Side-chain requirements of a minibinder against a DUF6922 domain-containing protein

The target, from a DUF6922 domain-containing protein of Bacteroidota: MGKANNISPASDLKQSGKKDKPNLPRHLFWDQRYDEIDWANGYGSIIARVIERGNKEEWEEMVRFYGQPKIINALKNEIKYLADYAIEDACRYFNLRKEELLCYNRKQLRRGHWI

The starting minibinder, of 94 residues: NEMKKILKRLKEIIEEILKELGLEGYPYESFVHINEDDQIVLYVEIPAKRKSLTIILDKKLLIRELYVLDADRSQKSYTYEYDENDNLLKIIEN

In silico complex, binder last:
């Protein structure tokens, strides 16, 4: 994707986040206003959606666009919920232990883990 | 009333597709949303099989696109084409 998506004579110098979006389909975000998604700053929710509901190619695109370090950091420190199967899939894909994930640790606390 | 008839028809569409996919009788959850292009989107989850469907209907309630996500993250997608009289011409697996 080039930077040409914001080209008009008057706005040629504007930088827009629109050309910098992942190639993820509208139907994956069926419950949202697709054209209003903040791909750059809303990455936590986008990563979580792909990890829970994305196909193999969409996972690859997520990794291409965001980079593995940012995704791993989001998993460890920012994403507060994933379904159990998605935690397993993320750990397998990124070679993580589930105890490293914020969402996993939050689930353990909610289960009333007494010492 | 019109809303009740539409919802009944949407449920019929979901159940016909589930039957064609061999998923009849499994508990499922479904959601309906009207997207920014005024298409009706049906999202169906079948937890027992870890499958989900995304069904995109046009304003006439004709299915146009179907996405089936399997537990292994493989996806099959289908495009439905109709003639000018709304008769189904073909289903294209993409």
């Amino acid at each position: 994707m080039g930077k040409a998506n914001n080209i008009s004579p008057a706005s040629d110098l504007k930088q827009s986040g629109k050309k910098d979006k992942p190639n993820l389909p509208r139907h994956l975000f069926w419950d949202q206003r697709y054209d209003e998604i903040d791909w750059a700053n809303g990455y936590g929710s986008i990563i979580a959606r792909v990890i829970e509901r994305g196909n193999k190619e969409e996972w690859e695109e997520m990794v291409r666009f965001y980079g593995q370090p940012k995704i791993i950091n989001a998993l460890k420190n920012e994403i507060k919920y994933l379904a159990d199967y998605a935690i397993e899939d993320a750990c397998r894909y990124f070679n993580l232990r589930k105890e490293e994930l914020l969402c996993y640790n939050r689930k353990q606390l909610r289960r009333g883990h007494w010492i | 009333n019109e809303m009740k008839k539409i919802l009944k028809r949407l449920k019929e569409i979901i159940e016909e597709i589930l039957k064609e996919l061999g998923l009849e009788g499994y508990p499922y959850e479904s959601f309906v949303h009207i997207n920014e292009d005024d298409q009706i989107v049906l999202y169906v989850e079948i937890p027992a099989k870890r499958k989900s469907l995304t069904i995109i209907l046009d304003k006439k309630l004709l299915i146009r696109e179907l996405y089936v996500l399997d537990a292994d993250r493989s996806q099959k997608s289908y495009t439905y084409e109709y003639d000018e009289n709304d008769n189904l011409l073909k289903i294209i697996e993409n």

The site combines helical residues of the target (H27, V50 to R53, K56, E58, W59, Y85 and D89) with its loop residues W30, D31, G54 and N55. The binder meets this surface mainly through its β-strands. All structures and binding effects here come from a model, with no experiment behind them. Each candidate is made from, and compared with, the best design so far, termed the parent.

(1) With Q75→Y, predicted binding weakens. In the parent, Q75 on strand 5 rests against target N55, whereas the mutant cannot be placed reliably on the target. An aromatic ring may be too bulky for this polar contact.

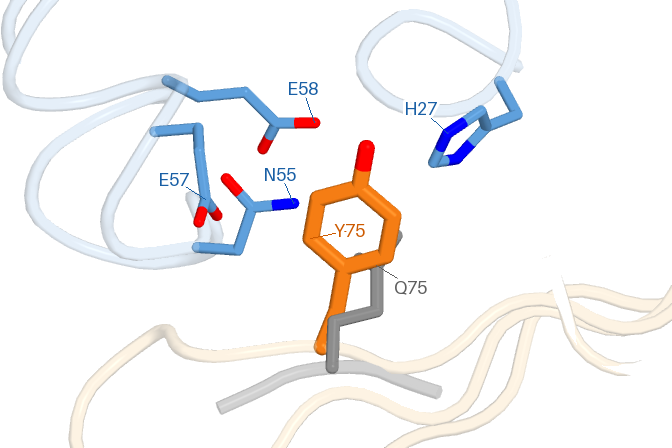
Q75→Y overlaid on the parent's pose, with the old side chain gray, the new one orange and target H27, N55, E57 and E58 blue. Here and below, any dashes link polar atoms that lie close in one sampled model; the text goes by what most predictions agree on, which may be fewer bonds.

(2) Computed affinity after L69→D is reduced. L69, on strand 4, covers target R53, G54 and N55, and the mutant has no dependable binding mode. Despite the nearby arginine, burying a carboxylate here probably costs more than it returns.

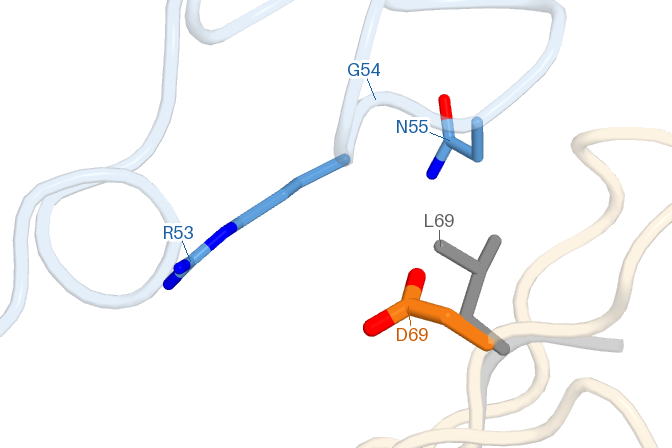
L69→D overlaid on the parent's pose, beside target R53, G54 and N55.

(3) Q75→H is predicted to be a large setback. The glutamine's contact with target N55 gives way to an uncertain complex. Histidine is also polar, which suggests that the shape or flexibility of glutamine matters too.

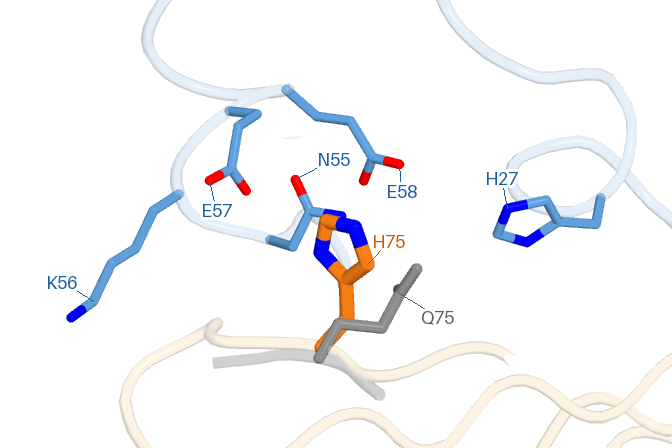
Q75→H in the parent's pose, near target H27 and N55 to E58.

(4) According to the prediction, the candidate carrying R50→Y and D72→W binds worse than the parent. R50, on strand 3, lies against target Y85 and forms a salt bridge with target D89, while loop residue D72 grazes target K56. Replacing both charges with rings leaves the docking unresolved, and neither mutation can be blamed alone.

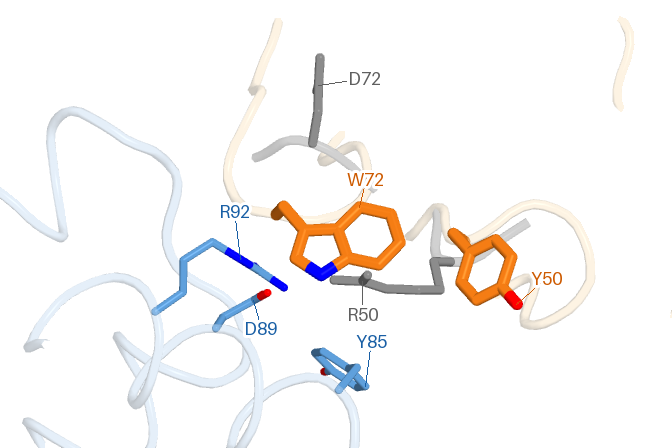
R50→Y and D72→W in the parent's pose, with target Y85, D89 and R92.

(5) With Y43→E, modelled binding weakens. The tyrosine on strand 2 sits against target W30 and R53, and no trustworthy arrangement emerges for the mutant. A possible charge pair with the arginine appears a poor substitute for the ring's broad surface.

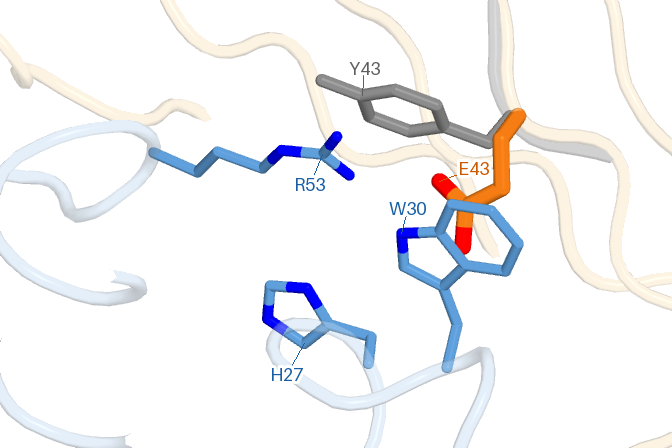
Y43→E superposed on the parent, with target H27, W30 and R53.

(6) Predicted affinity after Y43→F and R50→N is essentially unchanged, and the parent stays. F43 retains the contacts with target W30 and R53, so the hydroxyl seems dispensable. N50 only brushes target Y85 and gives up the bridge to target D89, while binder E36 loses its bridge to target R26. Neither ion pair appears essential.

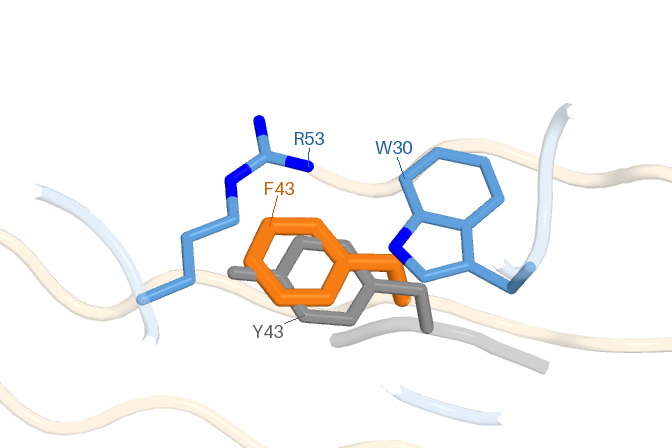
Y43→F beside target W30 and R53.

(7) Y67→Q is expected to be a severe setback. Y67, on strand 4, leans on target H27, and the model finds no convincing placement without it. An amide probably cannot reproduce the packing of one ring against another.

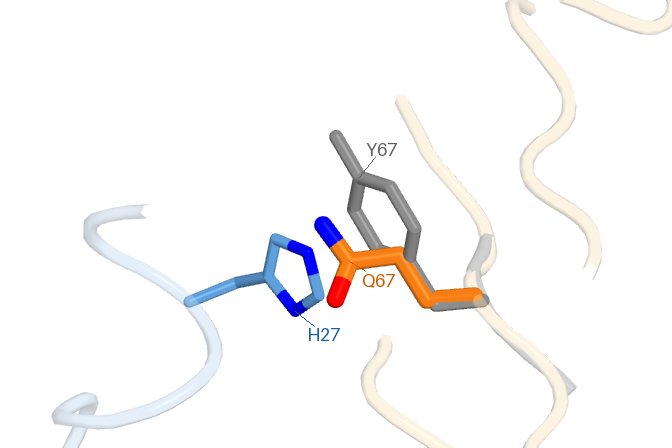
Y67→Q superposed on the parent, with target H27.

(8) The model has the V41→P candidate binding better than the parent, which it replaces. Proline touches target W30 from strand 2, as valine does, while binder H33 loses its contact with that tryptophan and binder E36 its bridge to target R26. The contacts do not explain the gain, which may reflect a change in the strand's shape.

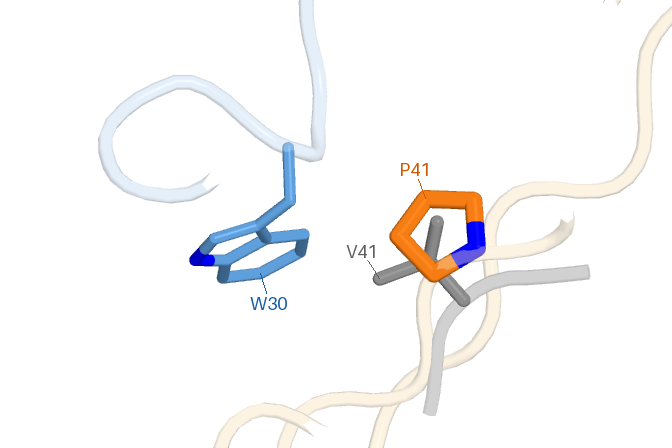
V41→P beside target W30.

(9) With P41→M and R50→I, predicted binding holds steady, and neither is kept. M41 still meets target W30, but I50 makes no lasting contact, and binder K51 takes over the bridge to target D89. Binder H33 replaces Y43 against the tryptophan, binder E36 reaches target R33, and binder R73 loses a hydrogen bond to the backbone of target E52. These shifts may roughly cancel.

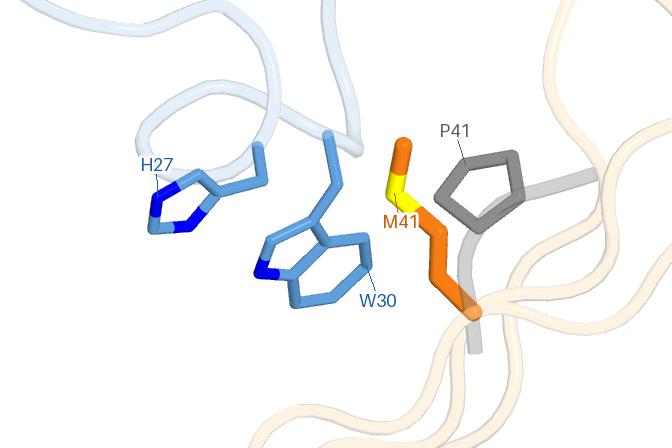
P41→M with target H27 and W30.

(10) Modelled affinity after F31→R and L69→K is reduced. On strand 1, R31 keeps the phenylalanine's contact with target W30 and adds a salt bridge to target D31, but approaches the like charge of target R53. K69 touches that arginine and hydrogen-bonds to its backbone, yet abandons target G54 and N55. Binder H33 regains the tryptophan, while binder R73 loses its bonds to target E52 and K56, and Q75 leaves target N55. Repulsion, looser packing or both could be responsible.

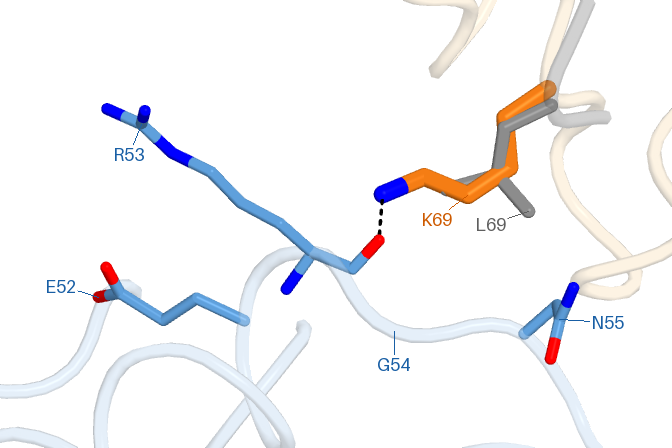
L69→K with target E52, R53, G54 and N55.

(11) Q75→F is predicted to be a major setback. In the current parent, Q75 both touches and hydrogen-bonds to target N55, whereas the mutant's position on the target is uncertain. A phenyl ring cannot supply that bond and, like tyrosine and histidine, may fit poorly.

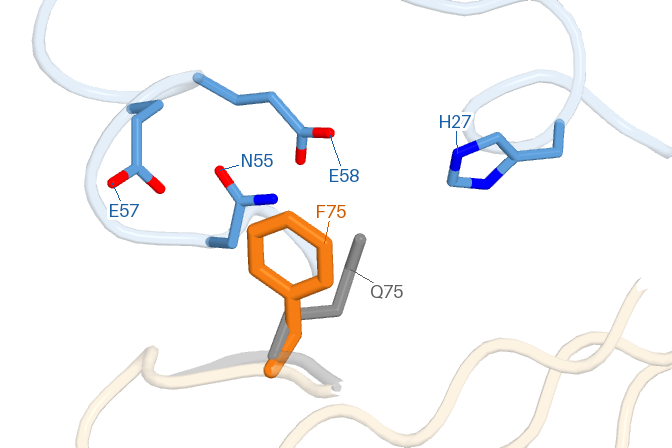
Q75→F in the parent's pose, near target H27, N55, E57 and E58.

(12) According to the prediction, the candidate with I56→L and R73→E binds far worse than the parent. I56, on strand 3, only skims target H27. R73, on strand 5, is extensively engaged with the target: it hydrogen-bonds to the backbone of I51, E52 and G54, lies against N55 and W59, bonds main chain to main chain with K56, and forms a salt bridge with D89. No reliable complex results for the mutant. Charge reversal is the likelier cause, since a carboxylate cannot donate hydrogen bonds and would repel the aspartate, although it is not tested alone.

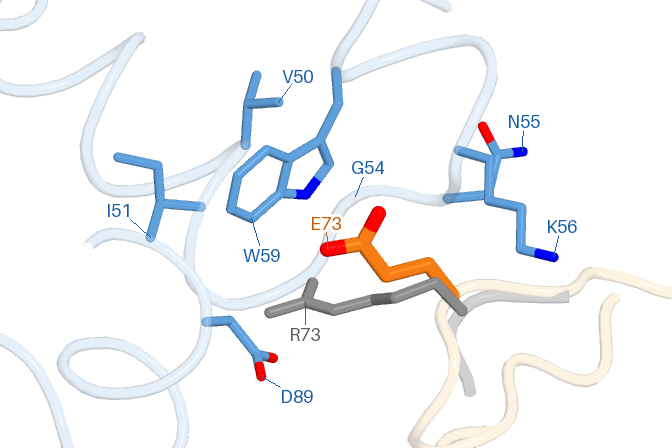
R73→E overlaid on the parent's pose, among target I51, G54, N55, K56, W59 and D89.

(13) With I56→L and Y67→F, computed binding weakens. Both positions meet target H27 as before, the first marginally and the second through its ring, so the contacts offer no explanation. Either the missing hydroxyl or the altered branching at binder position 56 could matter.

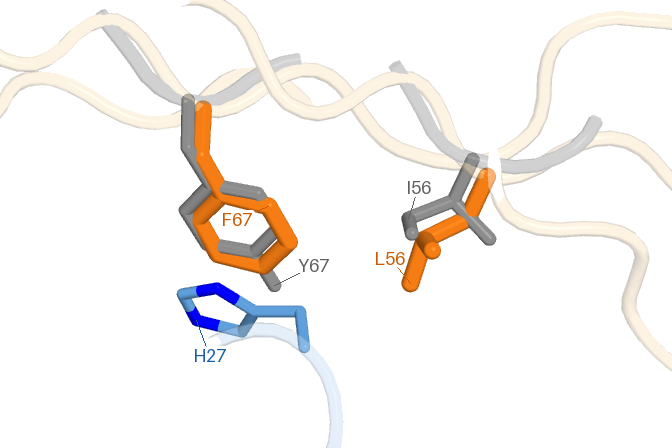
Y67→F and I56→L with target H27.

(14) Predicted affinity after L69→T is sharply reduced. The leucine's packing across target R53 to N55 gives way to an ill-defined binding mode. Threonine, like aspartate, is shorter and more polar, suggesting that this stretch needs a nonpolar group with enough reach.

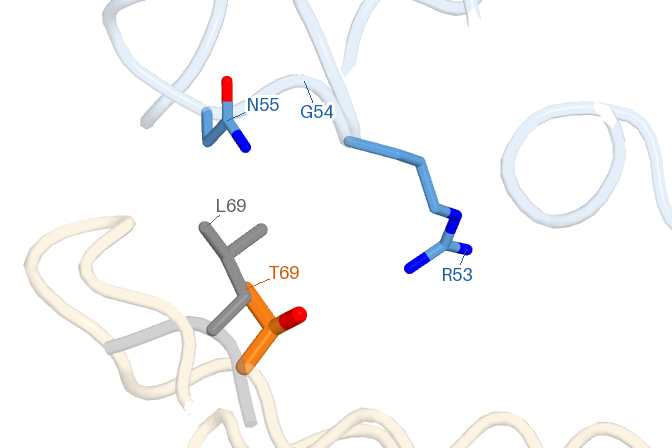
L69→T beside target R53, G54 and N55.

(15) S30→P with N85→D is expected to be a large improvement, and this candidate becomes the parent. Neither binder position, on strand 1 and in a loop respectively, holds a persistent target contact before or after. Binder H33 regains target W30, but it also does so in candidates 9 and 10 without net benefit. An effect on the binder's own conformation is plausible, though it cannot be assigned to either mutation.

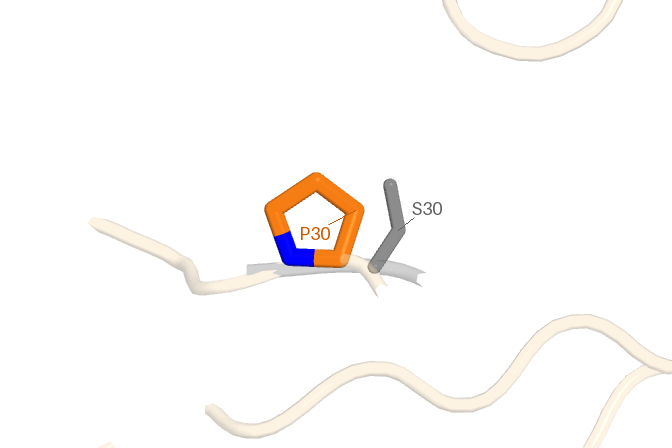
S30→P, with no target residue near enough to draw.

(16) In the model, the candidate with I40→V and E93→Q binds about as well as the parent, which is retained. These positions, on strands 2 and 6, make no stable target contact in either design, which may explain why a lost methyl group and a lost charge are tolerated.

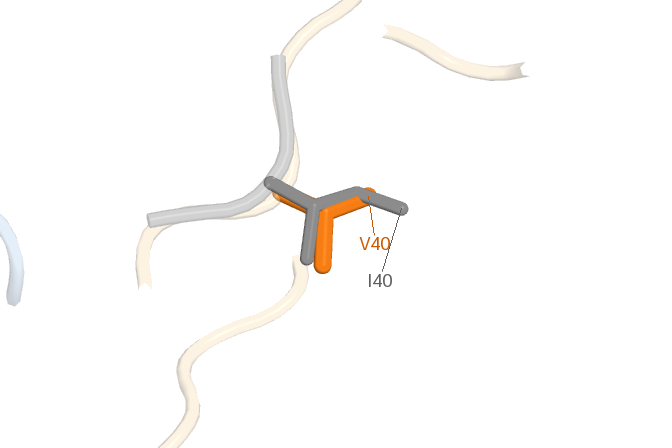
I40→V, with no target residue within drawing range.

(17) With I63→V and S74→T, predicted binding holds steady, and neither is adopted. Binder loop position 63 stays out of the interface, and threonine on strand 5 grazes target K56 as serine does. Both are conservative exchanges away from the main contacts.

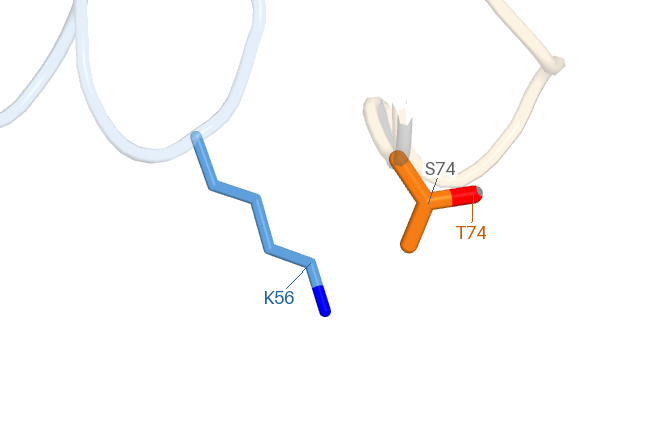
S74→T beside target K56.

(18) Computed affinity after A48→E and S74→T is about the same, so the parent stands. Like the alanine it replaces, the loop glutamate finds no regular partner on the target, and the contact of T74 with target K56 remains marginal.

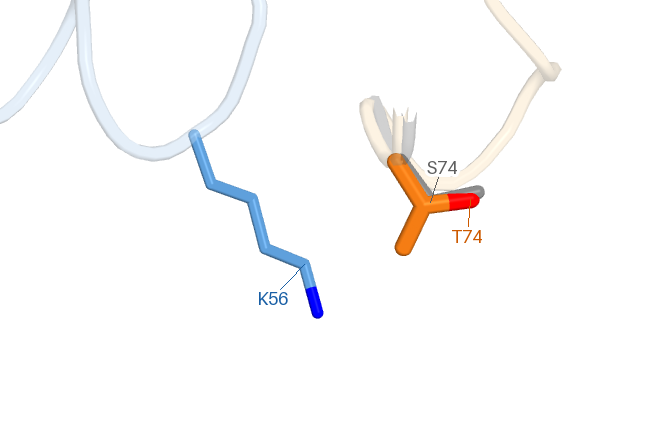
S74→T with the neighbouring target residue K56.

The best design overall is candidate 15, which carries S30→P, V41→P and N85→D and is predicted to bind far better than the starting design, with a confidently modelled interface.

Its sequence: NEMKKILKRLKEIIEEILKELGLEGYPYEPFVHINEDDQIPLYVEIPAKRKSLTIILDKKLLIRELYVLDADRSQKSYTYEYDEDDNLLKIIEN

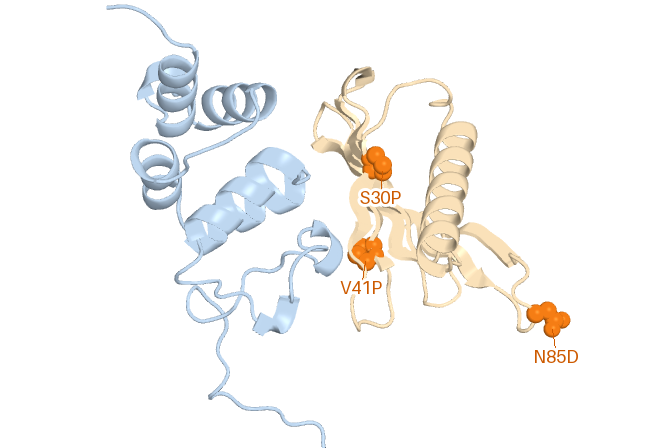
The final complex, with the target pale blue, the binder pale orange and the side chains that differ from the start as orange spheres.

The predictions favor a binder that grips the target segment from I51 to K56 with three residues: an arginine at 73 for backbone hydrogen bonds and the bridge to target D89, a leucine at 69 for nonpolar cover, and a glutamine at 75 against target N55. They also favor a tyrosine at 67 against target H27, and a cluster of binder F31, H33, P41 and Y43 around target W30. Phenylalanine appears acceptable at 43, and the salt bridge from binder R50 seems replaceable.

Proline is preferred to valine at binder position 41, and P30 with D85 is favored as a pair despite lying outside the interface. The changes to avoid, on the same computed evidence, are rings at 75, short polar residues at 69, and polar side chains in place of the rings at 43 and 67. Charge reversal at 73 and added positive charge at 31 and 69 also look unfavorable, although they are seen only in double mutants.